Client: The target is a bacterial BolA family transcriptional regulator.

Target sequence: MDPTVIEERLREAFPEADVRLRDLTGTRDHWGCTVISKAFEGLGLVRRHQAVYACLNDLMAGDSAPIHALQLNTLTPSEAQKEA

Starting minibinder: SPAARNPVAFEYSRMSPEELRRKARDIKREARERGITRLPVAFARKSGEGPSVAELNRVLREDPDLRFRFKGYDAFGNPVKELIVPPAQ

Predicted complex (target, then binder):
Amino acid sequence: MDPTVIEERLREAFPEADVRLRDLTGTRDHWGCTVISKAFEGLGLVRRHQAVYACLNDLMAGDSAPIHALQLNTLTPSEAQKEA
Amino acid sequence: SPAARNPVAFEYSRMSPEELRRKARDIKREARERGITRLPVAFARKSGEGPSVAELNRVLREDPDLRFRFKGYDAFGNPVKELIVPPAQ
């Protein structure tokens, strides 16, 4: 699928977020996705993960879903600075 | 729910054993608070960065409060483990 669809959804939910997508297999259905947002401050990994999946749920549902696999990395800006 | 079908991504590149255990314990505490008793976790790392899968397994086994059940590999080749979260006593 076109990655801009994923990016637009994430930026609607997390307007200030830095969203980085990688097509991990070259097939446009296996995505590495890093979302950097201050909205994750105070949230544990489970809640961050659920918030991101809520934005993409319909794109991942069913056998013919355009997203077959999604590898998330959800960071606050402070955490992203430490990993850089 | 989407969380039940999709494992939580656990990125462990460049983590010490202490950081890895601490992060796993934090995830367990959060799952317990939310009433989740079994949480699938995909353990991801950048190629060549951080402990091997064998080292990951050793580090997780050393903490008696962390109980993981191996569930296979995801589409990216990452080990998927189910974190067992007993209810609060």
């Amino acid at each position: 699928m076109d990655p801009t669809v994923i990016e637009e959804r994430l930026r609607e939910a997390f307007p200030e977020a830095d969203v980085r997508l990688r097509d991990l297999t070259g097939t446009r259905d296996h995505w590495g996705c890093t979302v950097i947002s201050k909205a994750f401050e105070g949230l544990g990994l489970v809640r961050r993960h659920q918030a991101v999946y809520a934005c993409l749920n319909d794109l991942m549902a069913g056998d013919s879903a355009p997203i077959h696999a999604l590898q998330l990395n959800t960071l606050t800006p402070s955490e992203a600075q430490k990993e850089a | 729910s989407p969380a039940a079908r999709n494992p939580v991504a656990f990125e462990y590149s460049r983590m010490s054993p202490e950081e890895l255990r601490r992060k796993a314990r934090d995830i367990k505490r959060e799952a317990r608070e939310r009433g989740i008793t079994r949480l699938p976790v995909a353990f991801a790392r950048k190629s060549g960065e951080g402990p091997s899968v064998a080292e990951l397994n050793r580090v997780l086994r050393e903490d008696p409060d962390l109980r993981f059940r191996f569930k296979g590999y995801d589409a990216f080749g990452n080990p998927v483990k189910e974190l067992i979260v007993p209810p609060a006593q």

Consultant: All structures and binding effects here are predictions, not measurements, and may be mistaken.

Client: What is the net effect of p.Asn6Val + p.Phe76Lys in the binder?

Consultant: A net loss in predicted binding. Binder Asn6 originally rests against target Tyr53, and binder Phe76 against target Leu24, His30, Ala69, Leu70 and Gln71. Lysine may suit that partly nonpolar patch poorly, but the mutant has no reliable placement, and either mutation could be responsible.

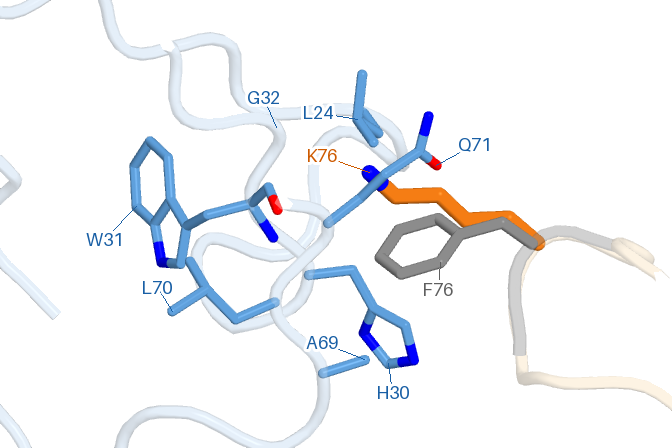
Binder p.Phe76Lys overlaid on the earlier pose near target Leu24, His30 and Leu70, with the old side chain gray, the new orange and target residues blue. Throughout, dashed lines are the polar contacts of just the one model drawn; a bond that most other predictions lack is treated as absent in the text.

Client: Would you keep or drop p.Val8Phe + p.Ile27Trp?

Consultant: Drop it; predicted binding suffers. Both original residues touch target Leu45, and the valine also meets target His49. Aromatic rings may crowd this spot, though their positions are uncertain.

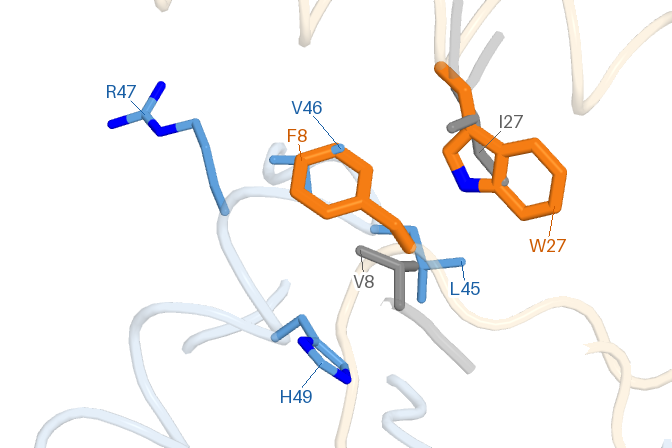
Binder p.Val8Phe + p.Ile27Trp on the earlier pose, near target Leu45 and His49.

Client: Is p.Ile36Gln + p.Asn78Gln beneficial, detrimental or neutral?

Consultant: Detrimental, as modelled. Binder Ile36 grazes target Val46 and Gln50, while binder Asn78 hydrogen-bonds to target Gln71. A longer amide might misalign that bond, but no dependable structure shows this.

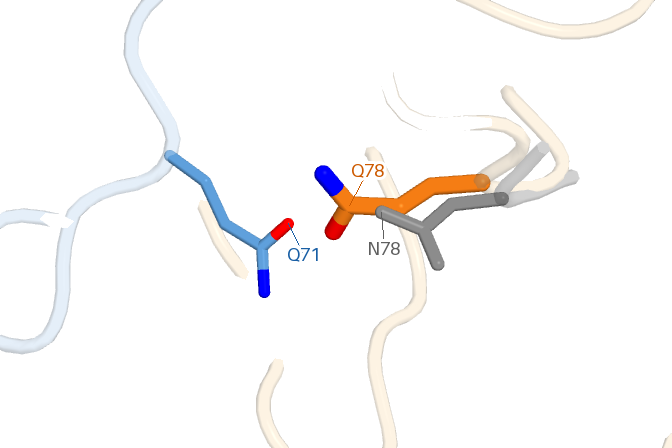
Binder p.Asn78Gln on the earlier pose, beside target Gln71.

Client: Weaker or stronger with p.Val8Tyr + p.Arg34Trp?

Consultant: Weaker, by prediction. Binder Arg34 lies against target Arg47, despite their like charges, and hydrogen-bonds to target Gln50. The mutant adds rings there and beside target Leu45, and how they settle is unresolved.

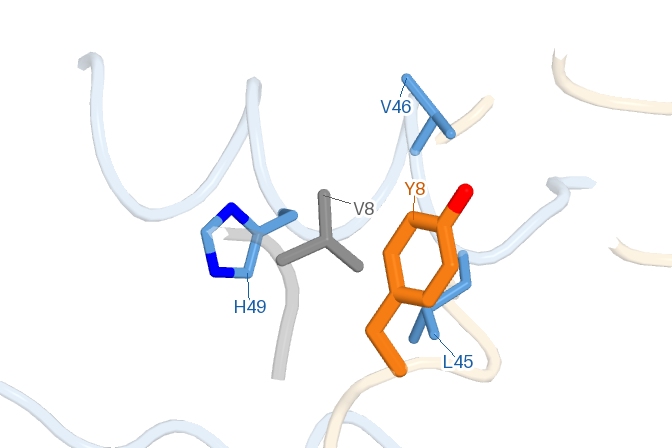
Binder p.Val8Tyr on the earlier pose, near target Leu45, Val46 and His49.

Client: What does p.Val8Ala + p.Glu11Asp do overall?

Consultant: It gives a net loss in computed binding. Alanine offers less surface to target Leu45 and His49, and binder Glu11 has no stable contact to lose. That suggests lost packing, although the mutant's arrangement is uncertain.

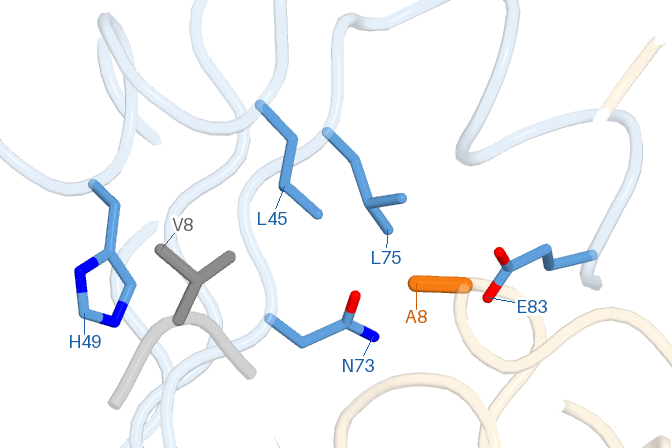
Binder p.Val8Ala on the earlier pose, near target Leu45 and His49.

Client: Keep or drop p.Val8Tyr alone?

Consultant: Drop it; expected binding falls. This mutation is enough to leave the binder without a clear placement. The surface at target Leu45 and His49 seems to prefer compact, branched valine.

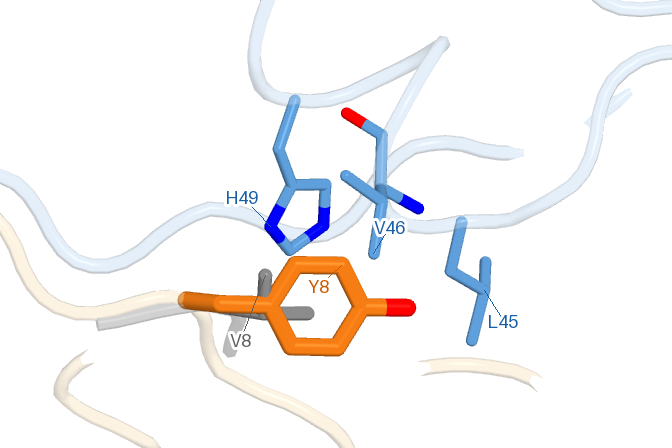
Binder p.Val8Tyr near target Leu45, Val46 and His49.

Client: Which label fits p.Glu30Arg + p.Arg34Glu?

Consultant: Detrimental in the predictions. Binder Glu30 hydrogen-bonds to the backbone of target Leu45, Val46 and Arg47. A carboxylate suits the exposed NH groups at a helix's start, and arginine cannot replace it as an acceptor. That is a plausible cause, but the new contacts are unknown.

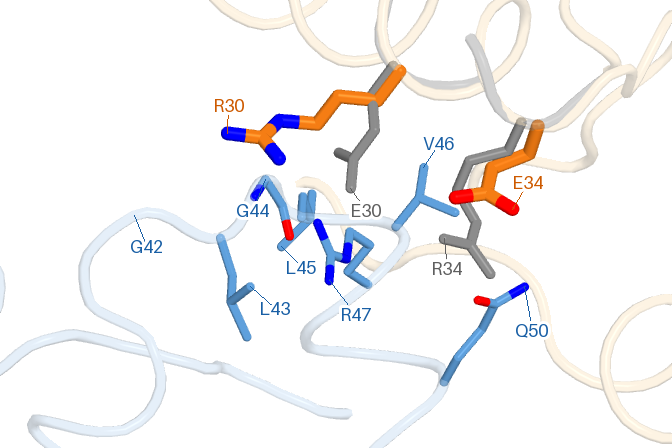
Binder p.Glu30Arg + p.Arg34Glu on the earlier pose, near target Leu45, Val46, Arg47 and Gln50.

Client: Is binding weaker or stronger with p.Ala9Gln + p.Glu11Asp?

Consultant: Predicted to be much stronger, making this the best design so far. Binder Gln9 retains alanine's backbone hydrogen bond to target His49. It adds packing against target His49 and Gln71, plus hydrogen bonds to target Tyr53 and the backbone of Leu70 and Leu72. Binder Asn78 loses its bond to target Gln71. Binder position 11 has no lasting contact before or after, so glutamine is the likelier contributor, though it is not tested alone. Both mutations carry forward.

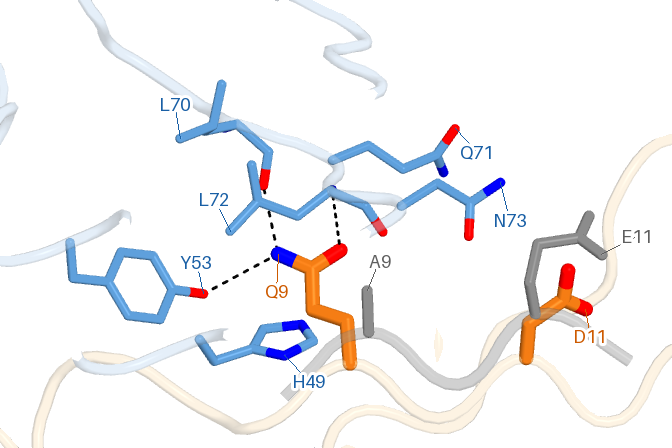
Binder p.Ala9Gln + p.Glu11Asp with target His49, Tyr53, Leu70, Gln71 and Leu72.

Client: What is the net effect of adding p.Gln9Asn + p.Ala44Met?

Consultant: A predicted net gain, so this becomes the best design so far. The shorter binder Asn9 gives up hydrogen bonds to target Tyr53 and Leu70, keeps those to His49 and Leu72, and now nestles against Leu72. Binder Met44 reaches target Gln71, which alanine did not. Binder Asn78 regains its bond, binder Glu30 forms a salt bridge with target Arg47, and binder Asp11 nears the like-charged target Glu83. The mutations' contributions cannot be separated.

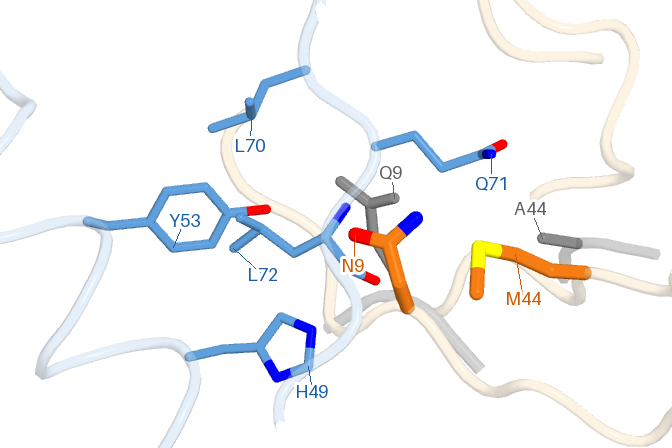
Binder p.Gln9Asn + p.Ala44Met with target His49, Gln71 and Leu72.

Client: Would you keep p.Arg34Tyr + p.Asn78Leu?

Consultant: No; modelled binding suffers greatly. Binder Tyr34 still touches target Arg47 but lacks the hydrogen bond to target Gln50. Binder Leu78 cannot make asparagine's bond to target Gln71 and finds no stable contact to replace it.

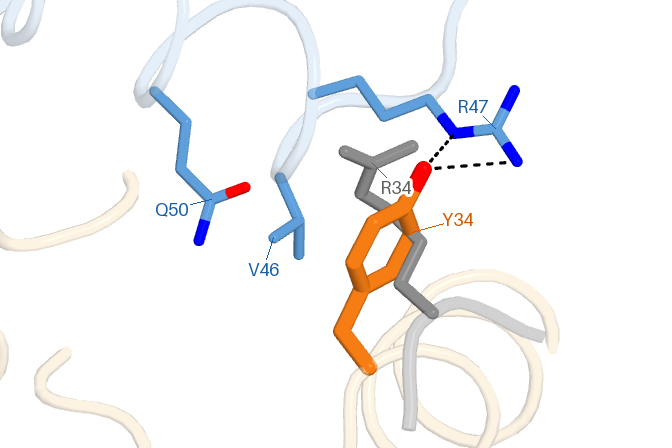
Binder p.Arg34Tyr near target Val46, Arg47 and Gln50.

Client: How would you label p.Asn6Ile + p.Arg14Lys?

Consultant: Strongly detrimental, by prediction. Binder Ile6 still meets target Tyr53, while binder Lys14 loses arginine's faint contact with target Lys82 and Glu83. Elsewhere, binder Phe10 gains packing against target Leu45, but binder Asn9 loses packing against target Leu72, and binder Asn78 its bond to target Gln71. The cost may therefore be indirect.

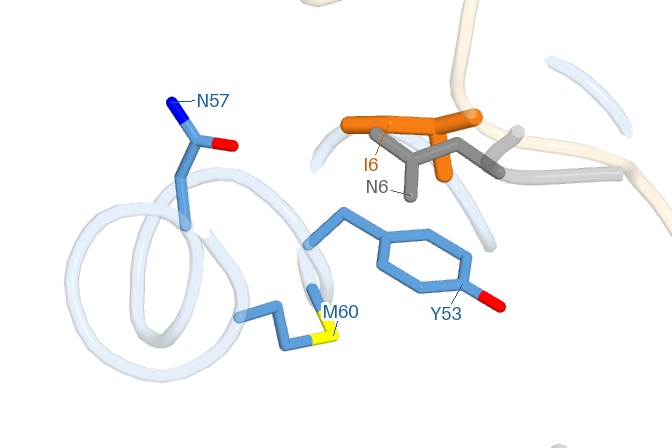
Binder p.Asn6Ile near target Tyr53, Asn57 and Met60.

Client: Weaker or stronger with p.Asn6Lys + p.Glu30Asp?

Consultant: Far weaker, as computed, with no trustworthy placement. Aspartate keeps the charge but may fall short of the target backbone at Leu45 to Arg47. Lysine also puts a charge at the position facing target Tyr53.

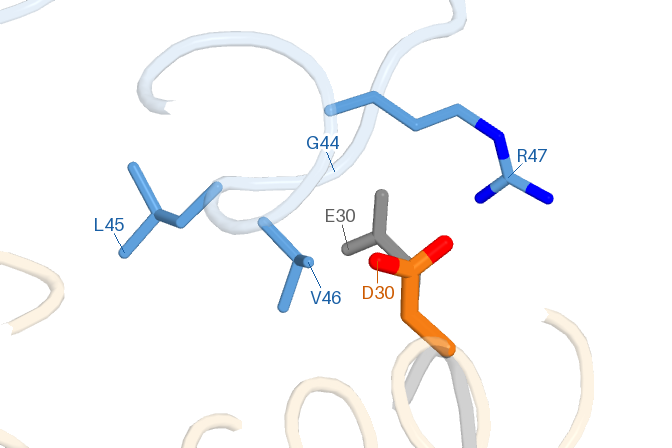
Binder p.Glu30Asp on the earlier pose, near target Gly44 to Arg47.

Client: What is the net result of p.Asn6Met + p.Ile36Trp?

Consultant: A large predicted loss. Binder Met6 keeps contact with target Tyr53, and binder Trp36 presses against target Val46 and Gln50, which isoleucine only brushed. However, target Arg47 loses its salt bridge to binder Glu30 and its packing with binder Glu30 and Arg34. Added bulk may be disturbing more useful neighboring contacts.

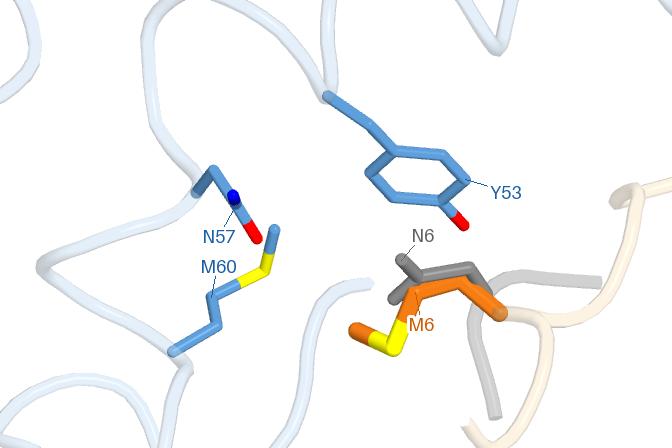
Binder p.Asn6Met near target Tyr53, Asn57 and Met60.

Client: Keep or drop p.Lys23Phe + p.Glu30Tyr?

Consultant: Drop it; predicted binding falls sharply. Binder Lys23 has no regular partner on the target, whereas replacing binder Glu30 removes the carboxylate that holds the target's helix backbone and Arg47. That seems the likelier cause, although the mutant's geometry is unresolved.

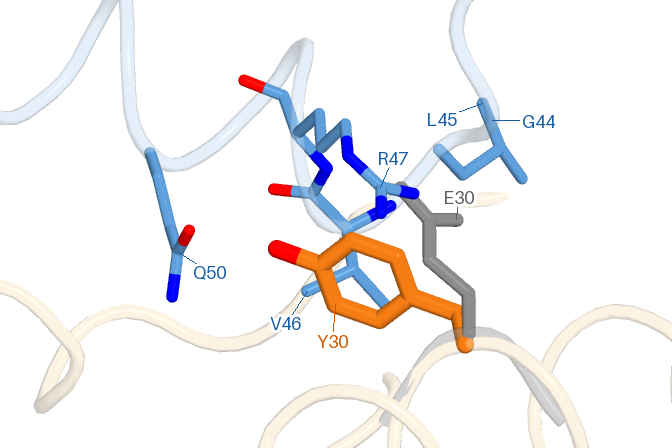
Binder p.Glu30Tyr on the earlier pose, near target Gly44 to Arg47.

Client: Beneficial, detrimental or neutral: p.Arg34Trp + p.Phe76Ile?

Consultant: Detrimental, as modelled. Binder Trp34 stays against target Arg47 without bonding to target Gln50. Binder Ile76 retains target Leu24 and Gln71 but no longer reaches His30, Ala69 or Leu70, suggesting that a broad ring covers this patch better.

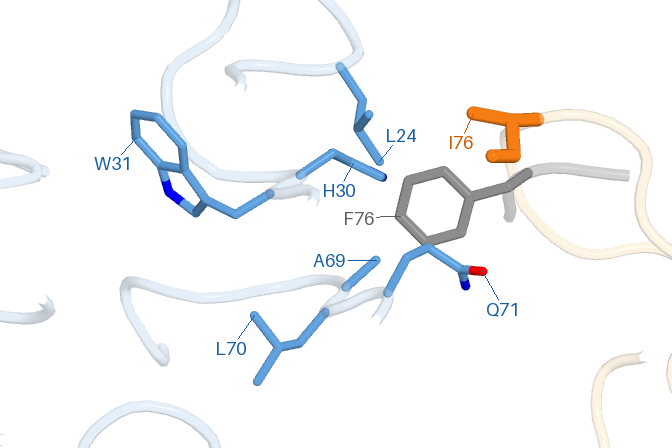
Binder p.Phe76Ile with target Leu24, His30, Ala69, Leu70 and Gln71.

Client: Does p.Val8Ser + p.Phe10Ile make binding weaker or stronger?

Consultant: Much weaker, in the predictions. In the best design so far, binder Val8 fits against target Leu45, Val46 and His49, while binder Phe10 skims that leucine. Small, polar serine probably sacrifices nonpolar packing, but the mutant cannot be placed reliably.

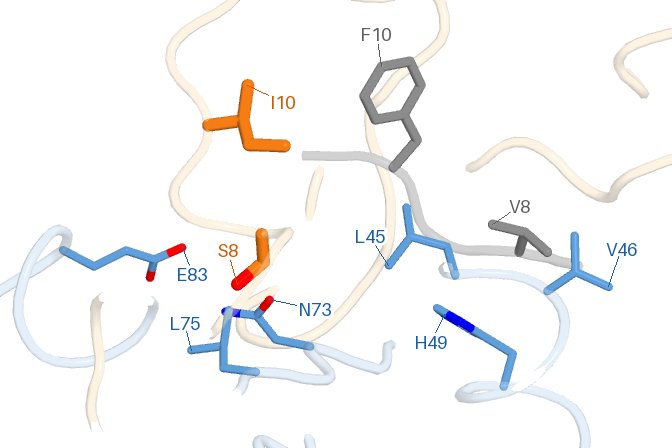
Binder p.Val8Ser + p.Phe10Ile on the earlier pose, near target Leu45, Val46 and His49.

Client: What is the overall effect of p.Phe10Asn + p.Glu30Ser?

Consultant: A large net loss in expected binding. The phenylalanine's contact with target Leu45 is marginal, but serine lacks both the reach and the charge that glutamate uses at target Leu45 to Arg47. With no dependable structure, this explanation remains an inference.

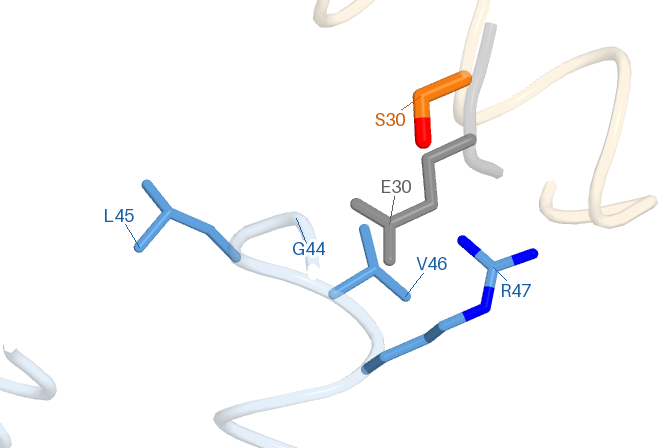
Binder p.Glu30Ser on the earlier pose, near target Gly44 to Arg47.

Client: Would you keep or drop p.Arg34Leu?

Consultant: Keep it; predicted binding improves. Binder Leu34 lies against target Val46 and Arg47, giving up the hydrogen bond to target Gln50. Nonpolar packing and relief of charge repulsion apparently outweigh that loss. Tyrosine, tryptophan and glutamate also remove the positive charge, but they may fit less well, and each comes with another mutation that could mask a benefit.

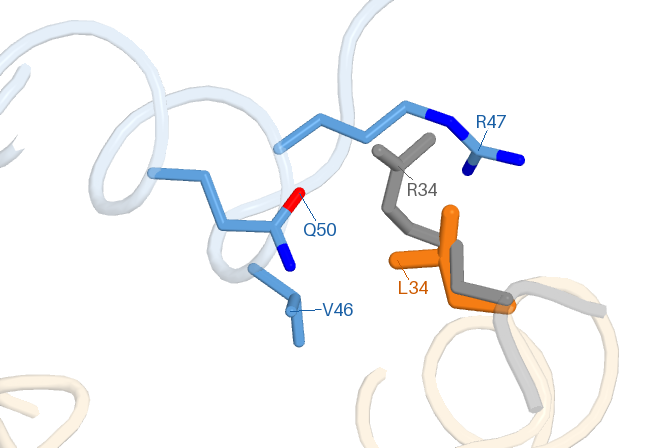
Binder p.Arg34Leu near target Val46, Arg47 and Gln50.

Client: Which design is best overall?

Consultant: The one carrying p.Ala9Asn + p.Glu11Asp + p.Arg34Leu + p.Ala44Met relative to the start. It is predicted to bind far better, and its interface is modelled with confidence.

Final sequence: SPAARNPVNFDYSRMSPEELRRKARDIKREARELGITRLPVAFMRKSGEGPSVAELNRVLREDPDLRFRFKGYDAFGNPVKELIVPPAQ

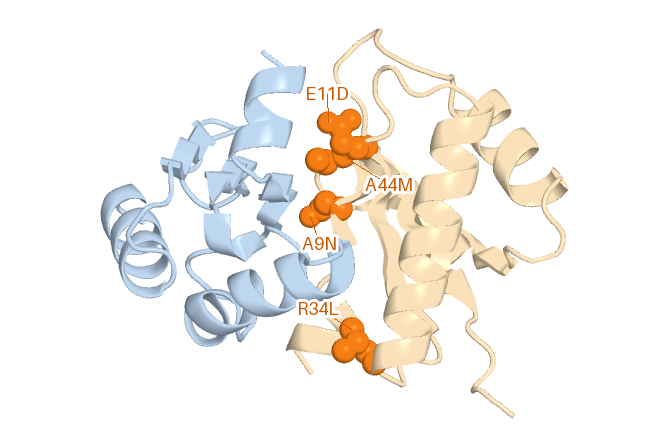
The whole final complex, with the target pale blue, the binder pale orange and side chains differing from the start as orange spheres.

Client: What does this target want from a binder?

Consultant: At the target helix spanning Leu45 to Arg47, the predictions favor binder Glu30 for backbone hydrogen bonds and a salt bridge, surrounded by aliphatic binder Val8, Ile27, Leu34 and Leu39. Binder Glu33 also pairs with target Arg47.

Between target His49 and Leu72, they favor an amide at binder position 9, best as asparagine alongside Met44. Binder Met44 and Asn78 meet target Gln71, aromatic binder Phe76 covers the patch around target Leu24 and Leu70, and binder Asn6 rests on target Tyr53.

They argue against tyrosine at binder position 8 and arginine facing target Arg47 from position 34. More tentatively, since the evidence comes from paired mutations, avoid otherwise resizing binder Val8, replacing Glu30, Asn6, Phe76 or Asn78, or adding bulk at position 36.